Nanobody design against a Knr4/Smi1-like domain-containing protein

The target was a Knr4/Smi1-like domain-containing protein from Bacteroidota: MGFINRNEPPAANEIALFLDTVSFSVPQDFLDFYTRTNGADVSSEEYYAVLWPLTEMVQLNAGYEVEVYVPGFFLFGSNGGDAAFAMERTTGRIFEMPFIDMWEGEGILIADSFDAFLELMMMENKETVKEILKSLGK

The starting binder was this nanobody, numbered sequentially along its chain: DVQLQASGGGSVQAGGSLRLSCVASQNIQNLYFMGWYRQVPGSQRERVALIEGQNPAYAGSVEGRFTISRDNAKNSIYLQMNNLKPEDSAVYYCRAFSTTYYWGQGTQVTVSS

Co-folded model of the target and the binder:
């Protein structure tokens, strides 16, 4: 469990291009991860996450029309099914959202930061996951 | 330039089925997203189903009843619509995206109660 695939680091110009392309201040913990790993697959008993490469991320946000439906958010991955993982642009908080019925009311807060999100995706204990999610909901 | 041609619409009784087809003028392996939207007169188009590669996603209102599929050899996507309801009545449009958006002409679906 944990990382089951890790991509090579991105080319140096890929990070610069990504930062020029996005319209918000990208959190440092996200950048620290992507500097070392241009996407990955992560799994545990409760979760499966696909973290997209930076160039795919930009194209997928355009294809899912994120700027139209939830302009305050940026998608960086999926659960391998009908839900995406989204970063709130102003806070860096991480939400799980449906790809199609995408709007703020369908978002479920799952982490306060990208690093906390990664810890959650690797969490093995079901009751600990419930406790973490319950504490965020308050 | 990609041209998309949708077909397979028609009239059906509630509970019935229809299968929509959308044929692209070129190889769809390079079209990152394809999908189906629908529009009732006076409303905005709404997303029904999208397929990214072979990964489908559905609106909650159609999940379990509709199935999107992709056949790269035939340059086509399909929408199998089962257990149709009157609220599914709309003009259905197929759409593709790679670096720009491509839309097909609509095909009418009418579901009678």
């Amino acid at each position: 469990m944990g990382f089951i695939n890790r991509n090579e680091p991105p080319a140096a110009n890929e990070i610069a291009l990504f930062l020029d392309t996005v319209s918000f201040s990208v959190p440092q913990d996200f950048l620290d991860f992507y500097t070392r790993t241009n996407g990955a697959d992560v799994s545990s008993e409760e979760y499966y996450a696909v973290l997209w490469p930076l160039t795919e991320m930009v194209q997928l946000n355009a294809g899912y029309e994120v700027e139209v439906y939830v302009p305050g958010f940026f998608l960086f991955g999926s659960n391998g099914g009908d839900a995406a993982f989204a970063m709130e642009r102003t806070t860096g908080r991480i939400f799980e959202m449906p790809f199609i019925d995408m709007w703020e009311g369908e978002g479920i807060l799952i982490a306060d930061s990208f690093d906390a999100f990664l810890e959650l995706m690797m969490m093995e204990n079901k009751e600990t996951v419930k406790e973490i999610l319950k504490s965020l909901g308050k | 330039d990609v041209q998309l041609q949708a077909s397979g619409g028609g009239s059906v009784q509630a509970g019935g089925s229809l299968r929509l087809s959308c044929v692209a003028s070129q190889n769809i392996q390079n079209l990152y997203f394809m999908g189906w939207y629908r529009q009732v007169p006076g409303s905005q188009r709404e997303r029904v189903a999208l397929i990214e590669g072979q990964n489908p996603a559905y609106a909650g209102s159609v999940e379990g009843r509709f199935t999107i599929s992709r056949d790269n050899a035939k340059n086509s996507i399909y929408l199998q619509m089962n257990n149709l309801k009157p609220e599914d009545s709309a003009v259905y449009y197929c759409r593709a995206f790679s670096t720009t958006y491509y839309w097909g002409q609509g095909t009418q679906v009418t579901v009678s109660s």

All structures and binding effects described here were computed by a prediction model, and none was measured at the bench.

The first step made two swaps in the binder, Y32K in CDR1 and R95S in CDR3, and predicted affinity fell sharply. Y32 had rested against the target's Q59, while R95 had formed a salt bridge with the target's E65 and a hydrogen bond to the backbone of its G63. Serine is too short and lacks the charge to replace that arginine, but the variant had no reliable pose, and either swap could have been responsible.

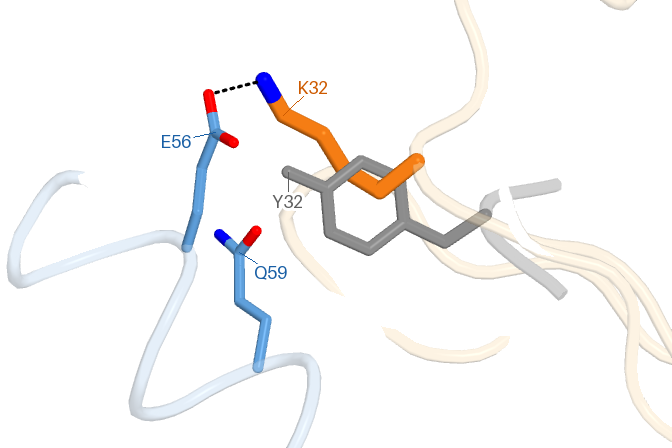
Y32K near the target's E56 and Q59, with the old side chain in gray, the new one in orange and target residues in blue. Only one of the repeated predictions is pictured each time, with dashes for its possible hydrogen bonds; the description keeps to bonds found in a majority of the models.

With Y101F in CDR3, the binder came out ahead in the prediction. Removing the hydroxyl ended a hydrogen bond to the backbone of the target's A62, though the ring still lay against its E65. The binder's R47 also lost its salt bridge to that glutamate, and R95 its hydrogen bond to the target's G63. These losses did not explain the gain, but the variant became the running best.

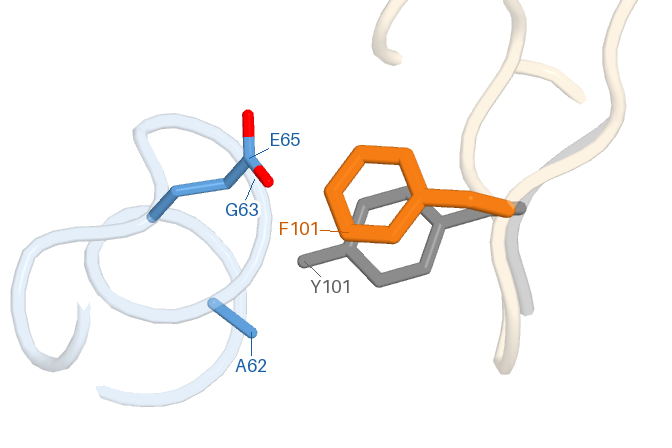
Y101F with the target's A62, G63 and E65.

Next came A57L in CDR2, and the modelled interface deteriorated. Alanine had touched the target's I100, and the larger leucine reached its Y64, D82 and F99 as well. Broader contact was therefore no guarantee of a better design, and the contacts gave no clear reason for the setback. The swap was set aside.

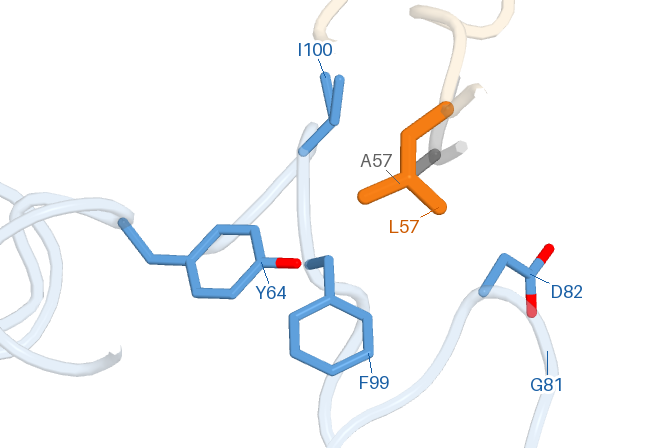
A57L among the target's Y64, G81, D82, F99 and I100.

R95H lowered predicted affinity. Arginine had paired with the target's E65, whereas histidine, shorter and mostly uncharged, made no lasting contact. Elsewhere, the binder's Y32 gained contact with the target's L60 as E52 lost it, and A57 reached the target's D82. The missing salt bridge was the likeliest cause, so R95 stayed.

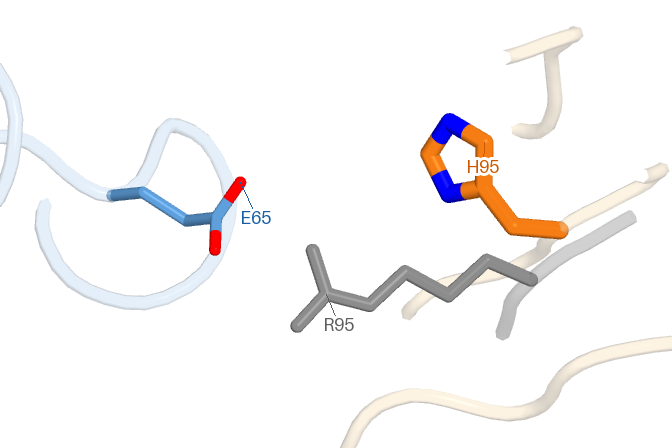
R95H beside the target's E65.

Three CDR2 swaps, L50V, Y58R and A59G, together put the binder far behind in the prediction. L50 had sat against the target's Y64 and I100, while Y58 had only grazed the target's D82 and I100, and A59 its I100 and D101. No dependable pose emerged. Shortening the leucine may have weakened a hydrophobic contact, though this step could not separate the swaps.

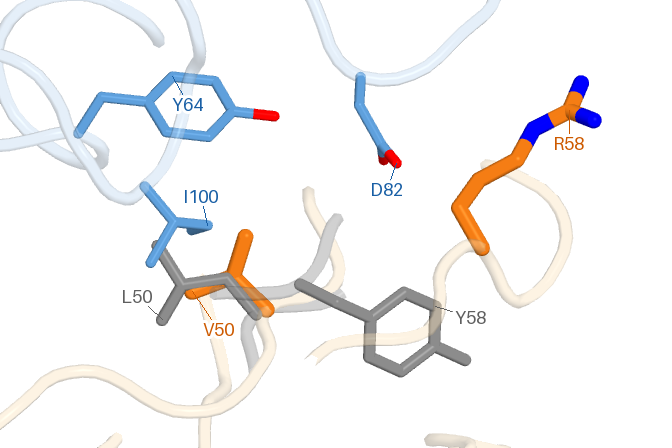
Y58R and L50V laid onto the earlier design's pose, with the target's Y64, D82 and I100.

The following step combined Y32I, E52V and F97I, and the modelled interface deteriorated badly. In the running best, Y32 brushed the target's Q59, E52 leaned on its L60, and F97 covered its A62 and G63. Such small residues leave a flat surface that plausibly suits a ring better than a branched side chain. With the variant's placement uncertain, however, no single swap could be blamed.

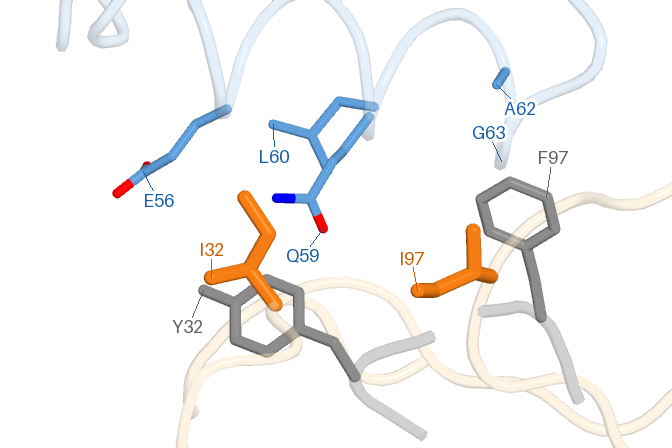
F97I and Y32I with the target's E56, Q59, L60, A62 and G63.

When F33S in CDR1 was paired with R95S, predicted affinity dropped steeply. F33 had nestled against the target's L60, G63 and Y64, and R95 had supplied the salt bridge to its E65. The serines removed both a large nonpolar surface and a positive charge, which probably explained why no convincing complex was found.

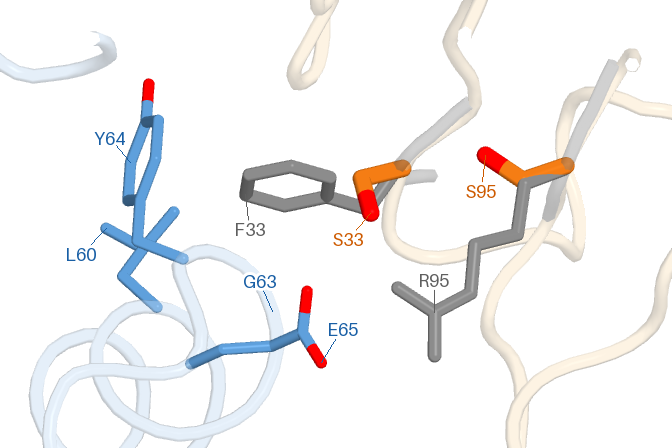
F33S and R95S laid onto the earlier design's pose, with the target's L60, G63, Y64 and E65.

S98D in CDR3 left predicted affinity about level. Serine and aspartate alike only skimmed the target's Q59, so the added charge apparently had little to act on at this edge of the interface. The running best stayed as it was.

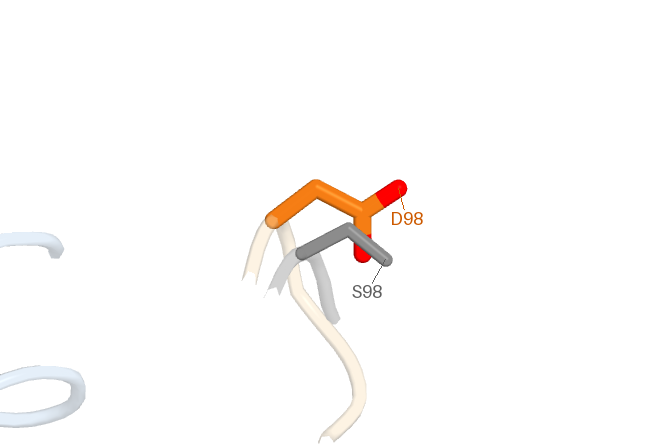
S98D, with no target residue close enough to be drawn.

The pair Y32N and L50V came out well behind in the prediction, with no trustworthy pose. Y32 had made only a glancing contact with the target's Q59, whereas L50 had been seated on its Y64 and I100. That made the shortened leucine the stronger suspect, although the polar asparagine might also have contributed.

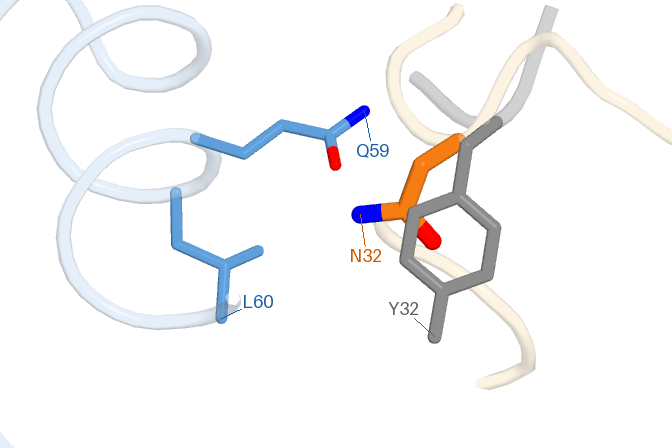
Y32N laid onto the earlier design's pose, near the target's Q59 and L60.

L50V was then combined with S98G and F101Y, and predicted affinity fell a long way. Beforehand, L50 had met the target's Y64 and I100, S98 had grazed its Q59, and F101 had lain on its E65. The new contacts could not be established. Restoring tyrosine undid an earlier gain, but the starting design had held a pose with it, so suspicion fell more on valine or the flexible glycine.

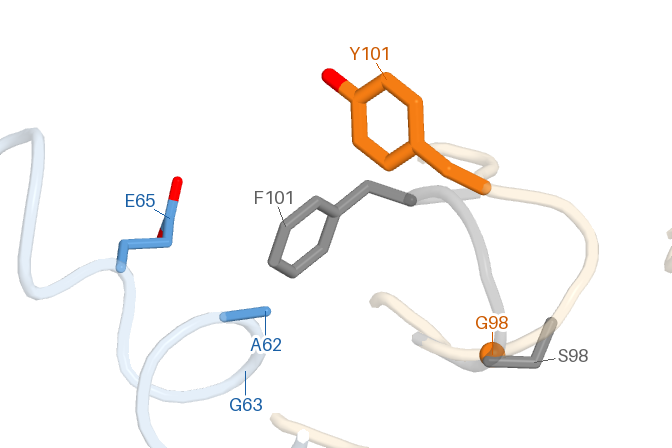
F101Y and S98G laid onto the earlier design's pose, with the target's A62, G63 and E65.

With F33Q, A59V and F101L, the modelled interface deteriorated severely, and the binder found no settled position. F33 had covered the target's L60, G63 and Y64, A59 had lightly touched its I100 and D101, and F101 had rested on its E65. Polar glutamine seemed a poor match for the largely nonpolar patch under F33, though its effect was not isolated.

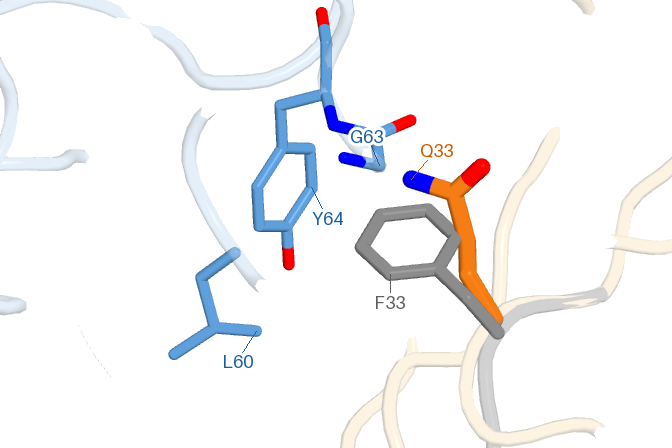
F33Q laid onto the earlier design's pose, with the target's L60, G63 and Y64.

F33I with A57D also finished far behind in the prediction, again without a credible pose. Isoleucine kept position 33 hydrophobic but could not offer the same flat face to the target's L60, G63 and Y64. Aspartate put a negative charge where alanine had touched the target's I100, not far from its acidic D82. Either change could have been costly.

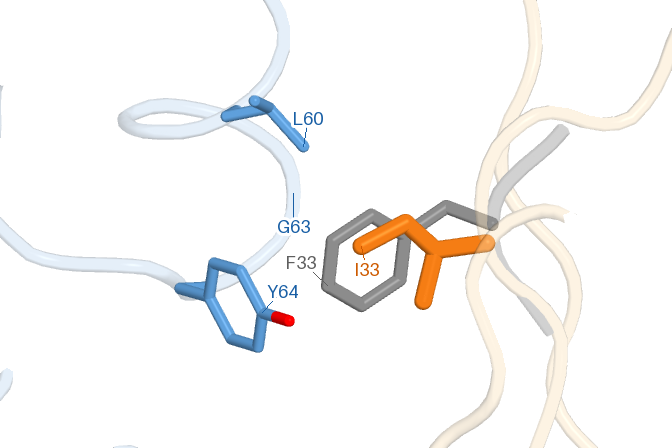
F33I laid onto the earlier design's pose, with the target's L60, G63 and Y64.

The next step brought together Y32L, N55R and A57L, and predicted affinity rose. Where Y32 had merely brushed the target's Q59, leucine settled against its Q59 and L60. In CDR2, N55 had made no stable contact, but the long arginine formed hydrogen bonds to the target's Y64 and the backbone of its G81. L57 again extended from the target's I100 to its Y64, D82 and F99, and the binder's E52 gained a hydrogen bond to that same tyrosine.

A57L alone had been unfavorable, so the gain presumably came from the other swaps or from their combination with it. All three were carried into the new running best.

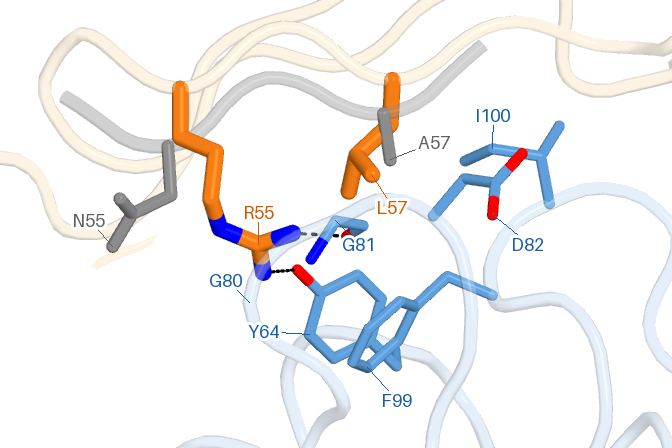
A57L and N55R with the target's Y64, G80, G81, D82, F99 and I100.

L50T, made alone, caused a large fall in predicted affinity and left no reliable pose. Leucine had lain against the target's Y64 and I100, and threonine is shorter and partly polar. Valine has nearly the same shape, and every variant carrying L50V had also fared very badly. Together these results suggested that the position needed leucine's reach as well as its nonpolar character.

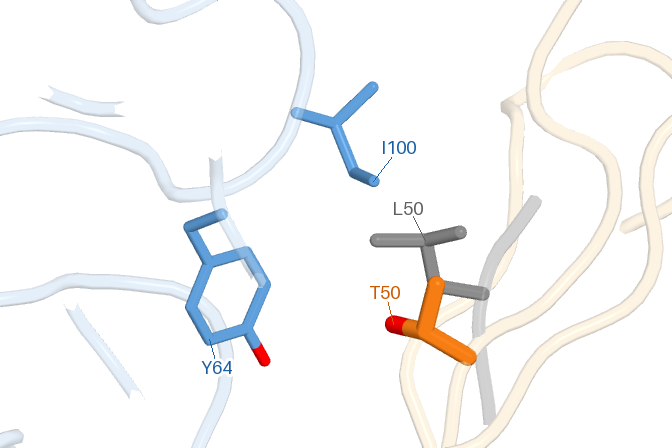
L50T beside the target's Y64 and I100.

After M34L in CDR1 and T100E in CDR3, the modelled interface improved. Neither position made steady contact with the target before or after, so the contacts offered no explanation. An indirect effect on the binder's core or loop shape was possible. Both swaps joined the running best.

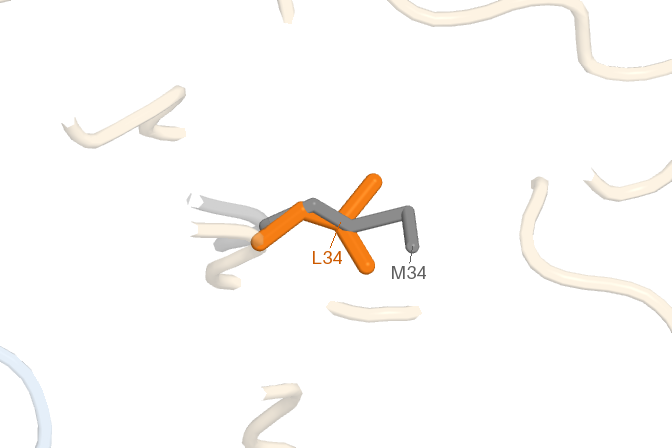
M34L, with no target residue near enough to be drawn.

N30S in CDR1 together with F101S came out roughly even in the prediction. Position 30 stayed clear of the target, and serine at 101 gave up the ring's contacts with the target's G63 and E65. The binder's L32 lost touch with the target's Q59, and F97 with its A62, but R47 regained its salt bridge to the target's E65, perhaps in compensation. The ring at 101 thus appeared dispensable here, though the swaps were not kept.

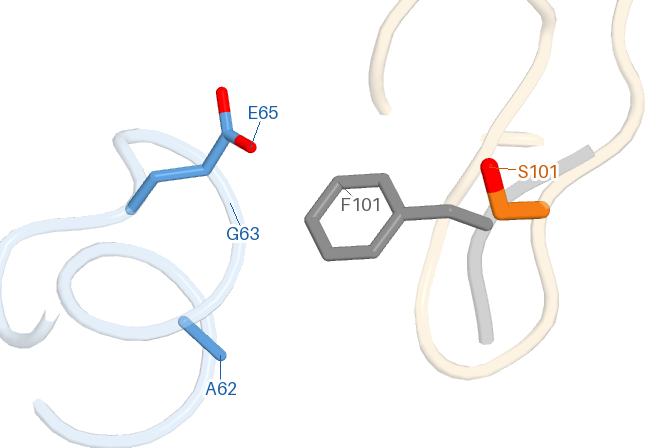
F101S with the target's A62, G63 and E65.

With L32F and F101L, predicted affinity fell. The bulkier phenylalanine only skimmed the target's Q59 and L60, where leucine had fitted closely. L101 lost the contacts with the target's G63 and E65, although the binder's R95 recovered its hydrogen bond to the G63 backbone. Since losing the ring at 101 had been tolerated in the previous step, position 32 was a plausible but unproven cause. Neither swap was retained.

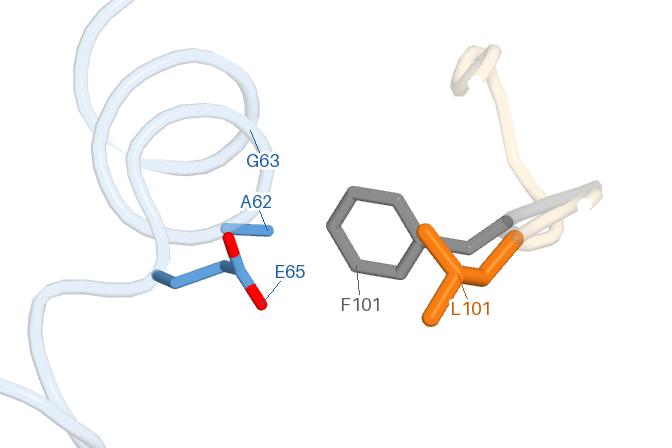
F101L with the target's A62, G63 and E65.

The best design overall carried Y32L, M34L, N55R, A57L, T100E and Y101F. It came out far ahead of the start in the prediction, with a confidently modelled interface: DVQLQASGGGSVQAGGSLRLSCVASQNIQNLLFLGWYRQVPGSQRERVALIEGQRPLYAGSVEGRFTISRDNAKNSIYLQMNNLKPEDSAVYYCRAFSTEFYWGQGTQVTVSS

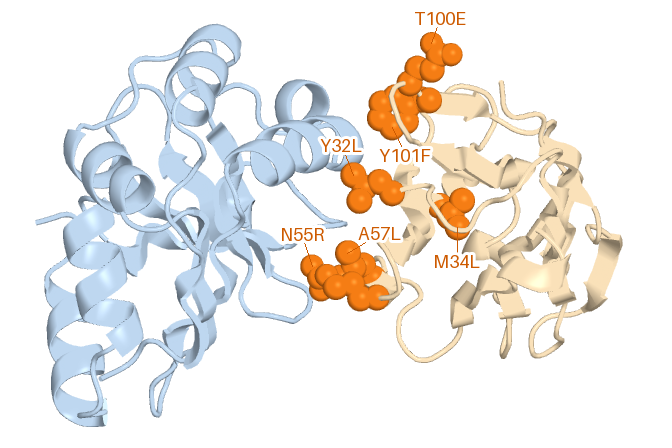
The whole final complex, with the target in pale blue, the binder in pale orange and the side chains that differ from the start as orange spheres.

The predictions favored a binder that covered the target's nonpolar patches and offered a positive charge to its E65. The clearest evidence, from single swaps, supported leucine at binder position 50 against the target's Y64 and I100, and arginine at 95 for the salt bridge. The rings of F33 and F97 covered the helical stretch from the target's L60 to Y64, although they were only ever replaced alongside other swaps. Two framework residues, never varied, added hydrogen bonds: Y37 to the target's E65, and R47 to the backbone of its Y64, F99 and I100.

Around that core, the predictions favored L32, R55 and L57 as a set, with L32 on the target's Q59 and L60, R55 bonded to its G81 backbone, and L57 against its Y64, D82, F99 and I100. Phenylalanine was preferred to tyrosine at binder position 101, though a ring there was not essential, and L34 with E100 helped without steady target contact. The changes to avoid, by these predictions, were short branched side chains at 50, loss of the arginine at 95, leucine at 57 on its own and, less certainly, removal of the rings at 33 and 97.